Reading a minibinder interface on a sponge lipid transfer protein

The surface covered by the binder combined a short helical stretch, neighbouring strands and their connecting loops, presenting aromatic rings, prolines and positively charged side chains. It belonged to putative phosphatidylglycerol/phosphatidylinositol transfer protein 2 from Dysidea avara, of which the sequence below may be one domain.

Target: MLIAVKYSNTVWLTVLFTVISANPLMKNPEIEAQCHHSSCGTSSDKIQNVTVSYAPDPPQANKNVTIHFMGTLTEPIDKGELNAQFFFATRLVKNETYDLCTLLPDVNHTCPVSPGPFGFTIVTHVPPSYKIPPGRYAGMVNATDANQNVLFCLTGYCIVYL

Starting minibinder, 86 residues: MLSDEEIEKFKKILKKLIKIAKKGKIDDKVKKELKSAFKNMNEEEIEELLFYAKEEVMKQVDDEEEAEKIAKYIYKSIGEVVEENQ

The predicted pose of the binder on its target:
Amino acid sequence: MLIAVKYSNTVWLTVLFTVISANPLMKNPEIEAQCHHSSCGTSSDKIQNVTVSYAPDPPQANKNVTIHFMGTLTEPIDKGELNAQFFFATRLVKNETYDLCTLLPDVNHTCPVSPGPFGFTIVTHVPPSYKIPPGRYAGMVNATDANQNVLFCLTGYCIVYL
Amino acid sequence: MLSDEEIEKFKKILKKLIKIAKKGKIDDKVKKELKSAFKNMNEEEIEELLFYAKEEVMKQVDDEEEAEKIAKYIYKSIGEVVEENQ
């Protein structure tokens, strides 16, 4: 089910930036960028085989983007946190922590989440190009359970050109 | 790391740049002020100023189409000053 849910701009901008697929030429009439993302997790993560994709890919300034998250949950999720960090150049711009179980209902999951295939789809709005200054962007999204076990960890890096 | 004084000096220059961009003119005096402001800054510090440039445009300009034009002018002006200082 595609859910058009509008989360806080901070949360989904950080997720979007952190998990944008690497593309040598990000074709957008208003911006040009090169982006890369990767897992910062381990084989002990409770969500394995994590993939993230975008439609459109690459995302386009001042347009909606659909983000698909998929993976396999190996143990139940009863409680947890999602931490999102966002950097521009060397400045930490955002460092936010969210209650995971408060976020999950917006994507049709309810804690406790049962093991097995795990995925969700979100639709968010990419800011207009004047809100995306040229420069180096970095981000991290790290989800943990109540015992600080890692569910998944993603990092991202973008260079935005004039 | 940028000091509060450096940031405030840059914001004063930004307010001038936004005013000029609304009129569609280029002012060499403002470019000189940018060069002076960047004199002792490295690339990372100048990149941080682009974030403040974005923030200032968002504060000063309500119309999105106008804000986009002004921001592009400011980002380009900063890039030109950086290139000239090399």

Helix 3 of the binder lay across target residues including Phe88, Arg91 and Arg136, while helix 4 lay beside the target's Tyr130. All structures and outcomes here were computed, and no affinity was measured. At each step, a script made one mutation in the current lead, the best design up to that point, and the two were compared.

1. Tyr75Phe reduced predicted binding. In helix 4, the tyrosine had rested against the target's Tyr130, Pro133 and Pro134 and hydrogen-bonded to the Tyr130 backbone. The mutant could not be placed with confidence. Since phenylalanine lacks only the hydroxyl, that bond probably mattered. The starting design remained the current lead.

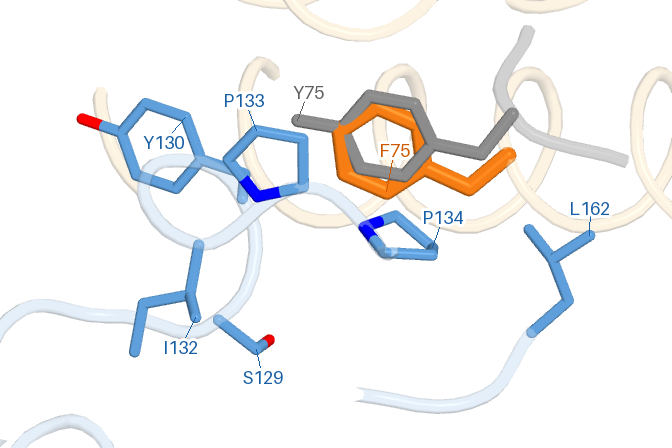
Tyr75Phe near target Tyr130, Pro133 and Pro134, with the old side chain gray, the new one orange and target residues blue, as in all close-ups. Only one of the repeated predictions is pictured each time, with dashes for its possible hydrogen bonds; the discussion ignores those that don't recur across predictions.

2. Lys54Glu was predicted to be severely damaging and was dropped. This helix 3 lysine had lain along the target's Lys131 and Pro133, and no reliable complex emerged without it. Charge reversal might have seemed attractive beside a target lysine, but the original contact was packing, which the longer hydrocarbon stem of lysine may have supplied better.

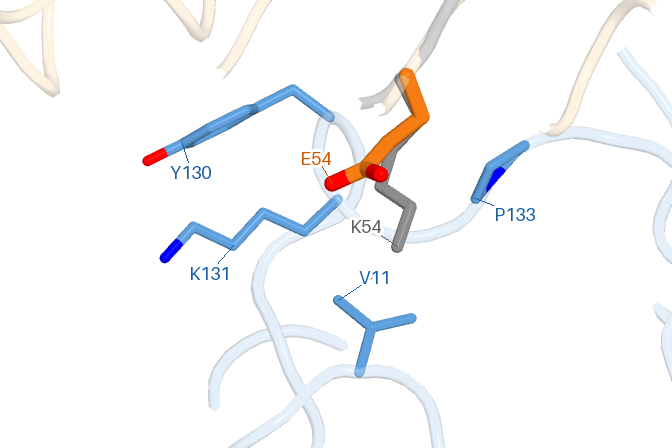
Lys54Glu with target Tyr130, Lys131 and Pro133.

3. Lys72Tyr made the design far less likely to bind, by the model. The helix 4 lysine had only grazed the target's Ser129, and the mutant's position was uncertain. So slight a contact did not explain the loss, although a rigid ring may have been hard to accommodate. Lysine stayed.

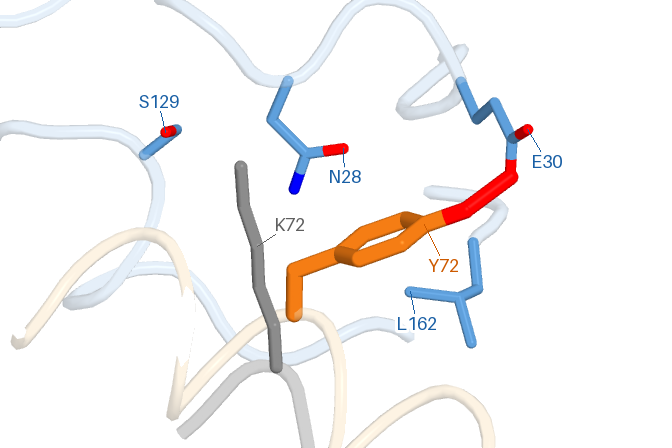
Lys72Tyr with target Glu30, Ser129 and Leu162.

4. Glu48Pro was inferior by the score and was discarded. In helix 3, the glutamate had hydrogen-bonded to the target's Thr90 and formed a salt bridge with Arg91 while leaning against it. No dependable binding mode was found for the mutant. Proline removes the carboxylate and can distort a helix, and either could have contributed.

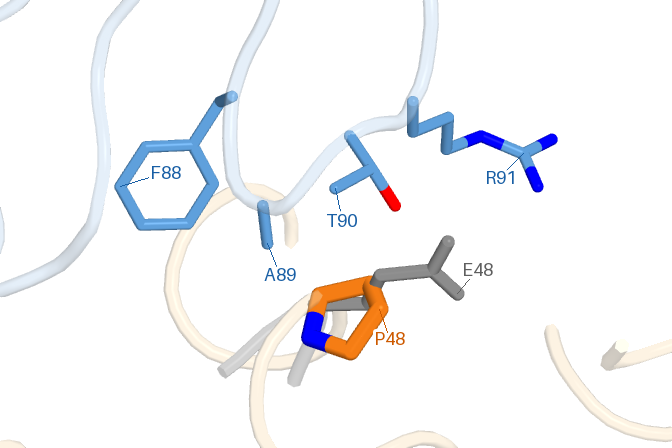
Glu48Pro with target Thr90 and Arg91.

5. Ala71Met left predicted binding essentially unchanged. Both side chains touched the target's Tyr130 from helix 4. Elsewhere, binder Glu43 gained a salt bridge to target Arg136, while binder Glu44 and Glu48 lost contacts with Thr90 and binder Glu47 stopped packing against Arg136. Flexible methionine apparently fitted without net benefit, so alanine was retained.

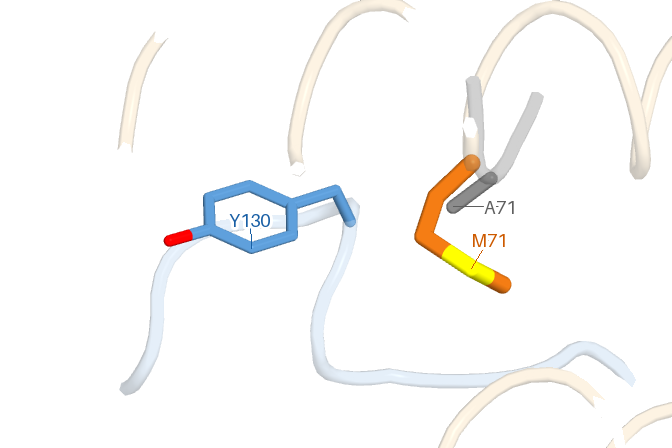
Ala71Met beside target Tyr130.

6. Ala67Thr was expected to hurt badly and was not kept. This alanine, one turn earlier in helix 4, had also sat against the target's Tyr130. The threonine variant gave no trustworthy complex. Branching next to the backbone may have crowded the ring, and threonine also suits helices less well than alanine.

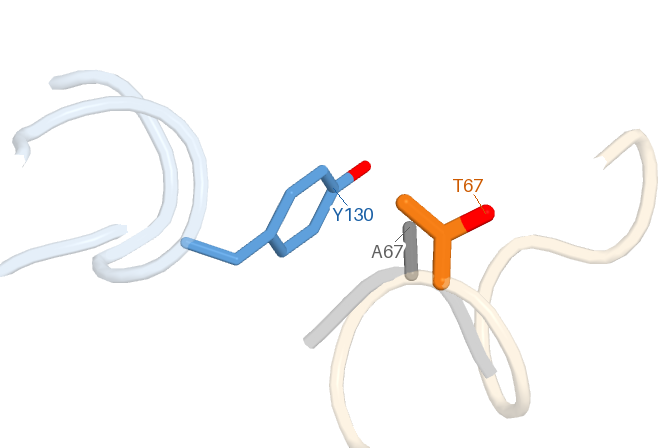
Ala67Thr beside target Tyr130.

7. Glu68Asp improved predicted binding and became the current lead. The helix 4 glutamate had touched the target's Tyr130 and hydrogen-bonded to Ser129, but had also approached the like charge of target Glu30. Aspartate kept only the Tyr130 contact. Meanwhile, binder Glu64 gained a hydrogen bond to Tyr130, and binder Lys72 took over bonding to Ser129. The shorter side chain plausibly eased repulsion while its neighbours supplied the polar contacts.

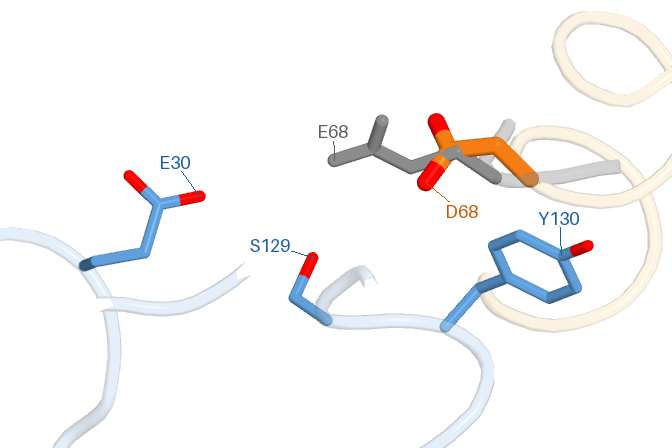
Glu68Asp with target Glu30, Ser129 and Tyr130.

8. With Glu64Lys, predicted binding fell sharply, and the current lead stood. Glu64 in helix 4 had packed against and hydrogen-bonded to the target's Tyr130, besides forming a salt bridge with Lys131. The model could not settle on a placement for the mutant. Losing the carboxylate was a likely cause, perhaps compounded by repulsion between lysines.

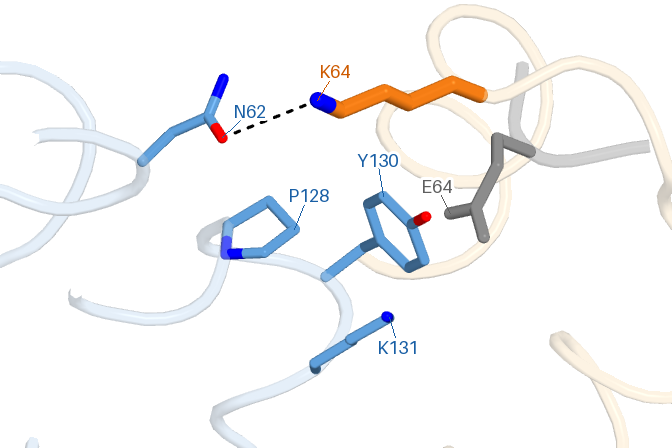
Glu64Lys with target Tyr130 and Lys131.

9. Leu50His was predicted to be tolerated, without displacing the current lead. From helix 3, histidine touched the target's Phe88 and Pro134, just as leucine had. The position evidently did not require a purely hydrophobic side chain.

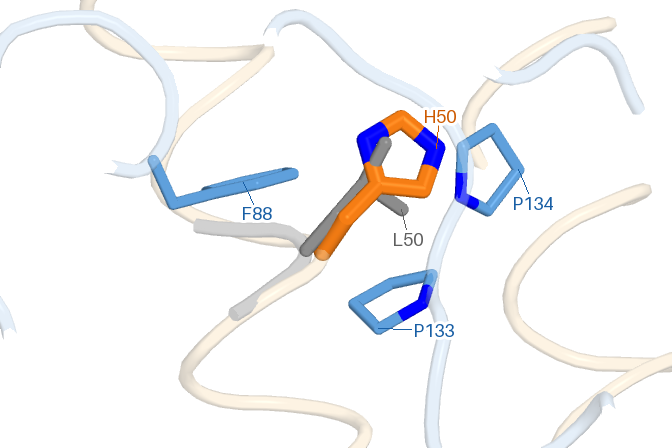
Leu50His with target Phe88 and Pro134.

10. Glu47Asp proved far inferior by the score and was set aside. This helix 3 glutamate had fitted against the target's Phe88, Ala89, Gly135 and Arg136, hydrogen-bonding to the Arg136 backbone. The mutant had no convincing bound arrangement. Aspartate preserved the charge but was one carbon shorter, which suggested that reach was important.

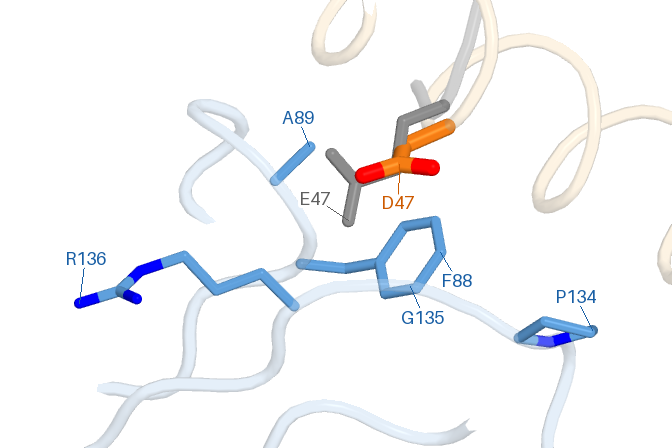
Glu47Asp with target Phe88, Ala89, Gly135 and Arg136.

11. Glu47Pro was predicted to be damaging, so glutamate stayed. Proline still touched the target's Phe88 and Ala89 but lost Gly135 and Arg136, including the backbone bond. Binder Glu44, Glu48 and Leu50 lost their packing against target Thr90, Arg91 and Phe88, respectively, and binder Asp68 came close to the like-charged target Glu30. Both replacements at 47 were consistent with a need to reach Arg136, though the contacts did not explain why proline cost less.

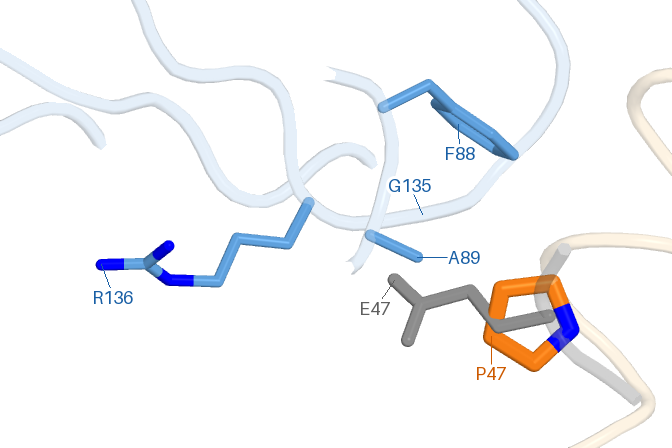
Glu47Pro with target Phe88, Ala89, Gly135 and Arg136.

12. After Glu64Ile, the design was much less likely to bind, by the model, and was discarded. Isoleucine could reproduce neither the hydrogen bond to the target's Tyr130 nor the salt bridge to Lys131, and the complex was poorly defined. Since neutral and positive replacements both fared badly, the missing carboxylate was the simplest shared explanation.

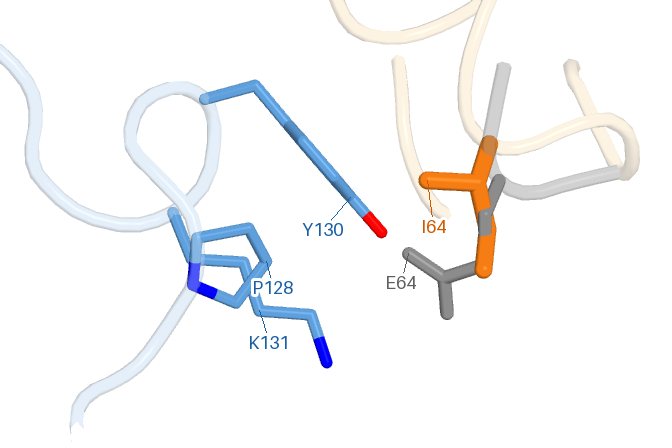
Glu64Ile with target Tyr130 and Lys131.

13. Ala71Leu greatly reduced predicted binding, leaving the current lead in place. Alanine had sat against the target's Tyr130, whereas the leucine variant found no secure placement. Size alone could not account for this, because methionine had been tolerated, albeit before Glu68Asp. Branched leucine may have been less able to bend around the ring.

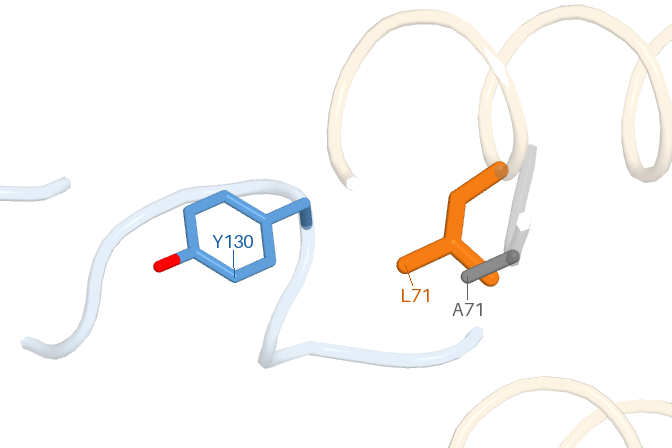
Ala71Leu beside target Tyr130.

14. Phe51Trp was predicted to be advantageous and was carried forward. The helix 3 phenylalanine had contacted the target's Phe88 and Val93. Tryptophan kept both and extended to Pro133 and Tyr137. Its larger ring system probably covered this hydrophobic patch more completely.

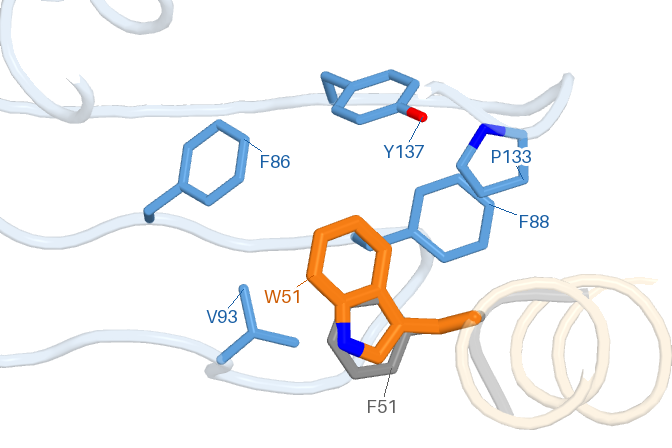
Phe51Trp with target Phe88, Val93, Pro133 and Tyr137.

15. Glu48Asp made no appreciable difference to predicted binding and was not adopted. Glutamate's packing and salt bridge with the target's Arg91 gave way to hydrogen bonds with the side chain and backbone of Thr90. One set of polar contacts seemingly compensated for the other, so this position accepted a shortening that position 47 had not.

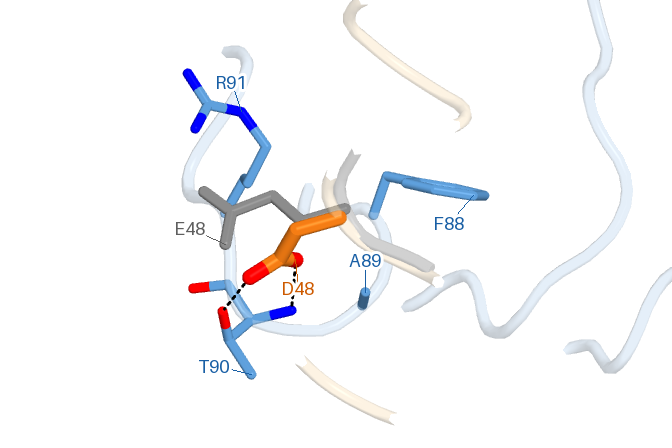
Glu48Asp with target Thr90 and Arg91.

16. Leu50Asn was superior by the score and became the current lead. Leucine had packed against the target's Phe88 and Pro134; asparagine kept Phe88 and hydrogen-bonded to the Pro134 backbone. Binder Met1 also gained contact with target Arg91, while binder Trp51 lost Tyr137. The amide probably helped by satisfying a backbone carbonyl, a bond that neither leucine nor histidine had made.

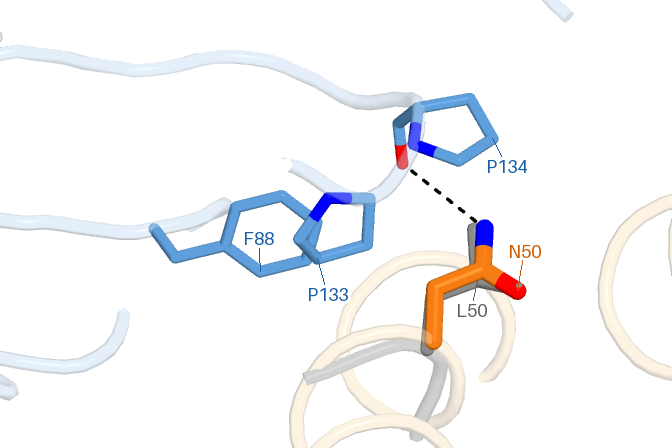
Leu50Asn with target Phe88, Pro133 and Pro134.

The best design overall carried Leu50Asn+Phe51Trp+Glu68Asp. It was far more likely to bind than the starting design, by the model, and its interface was confidently predicted.

Final minibinder: MLSDEEIEKFKKILKKLIKIAKKGKIDDKVKKELKSAFKNMNEEEIEELNWYAKEEVMKQVDDEEEADKIAKYIYKSIGEVVEENQ

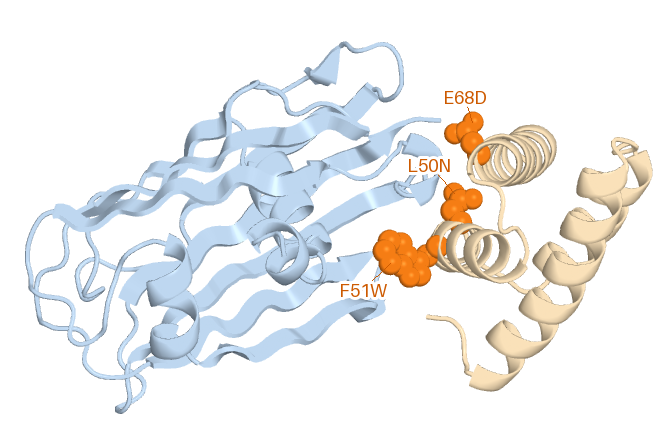
The final complex, with the target pale blue, the binder pale orange and side chains differing from the start shown as orange spheres.

On binder helix 3, the predictions favored a large aromatic at 51, where tryptophan finally contacted the target's Trp12, Phe86, Phe88, Val93 and Pro133. They also favored a small amide at 50 for the target's Pro134 backbone, a full-length glutamate at 47 for Arg136, either acidic residue at 48 near Thr90 and Arg91, and lysine at 54 along Lys131 and Pro133.

On helix 4, they favored surrounding the target's Tyr130 with glutamate at 64, alanine at 67, alanine or flexible methionine at 71, lysine at 72 and a hydroxyl-bearing tyrosine at 75. The shorter acid was preferred at 68, near target Glu30. The predictions argued against proline at 47 or 48, branched side chains at 67 or 71, an aromatic ring at 72, charge reversal at 54, and loss of the carboxylate at 64.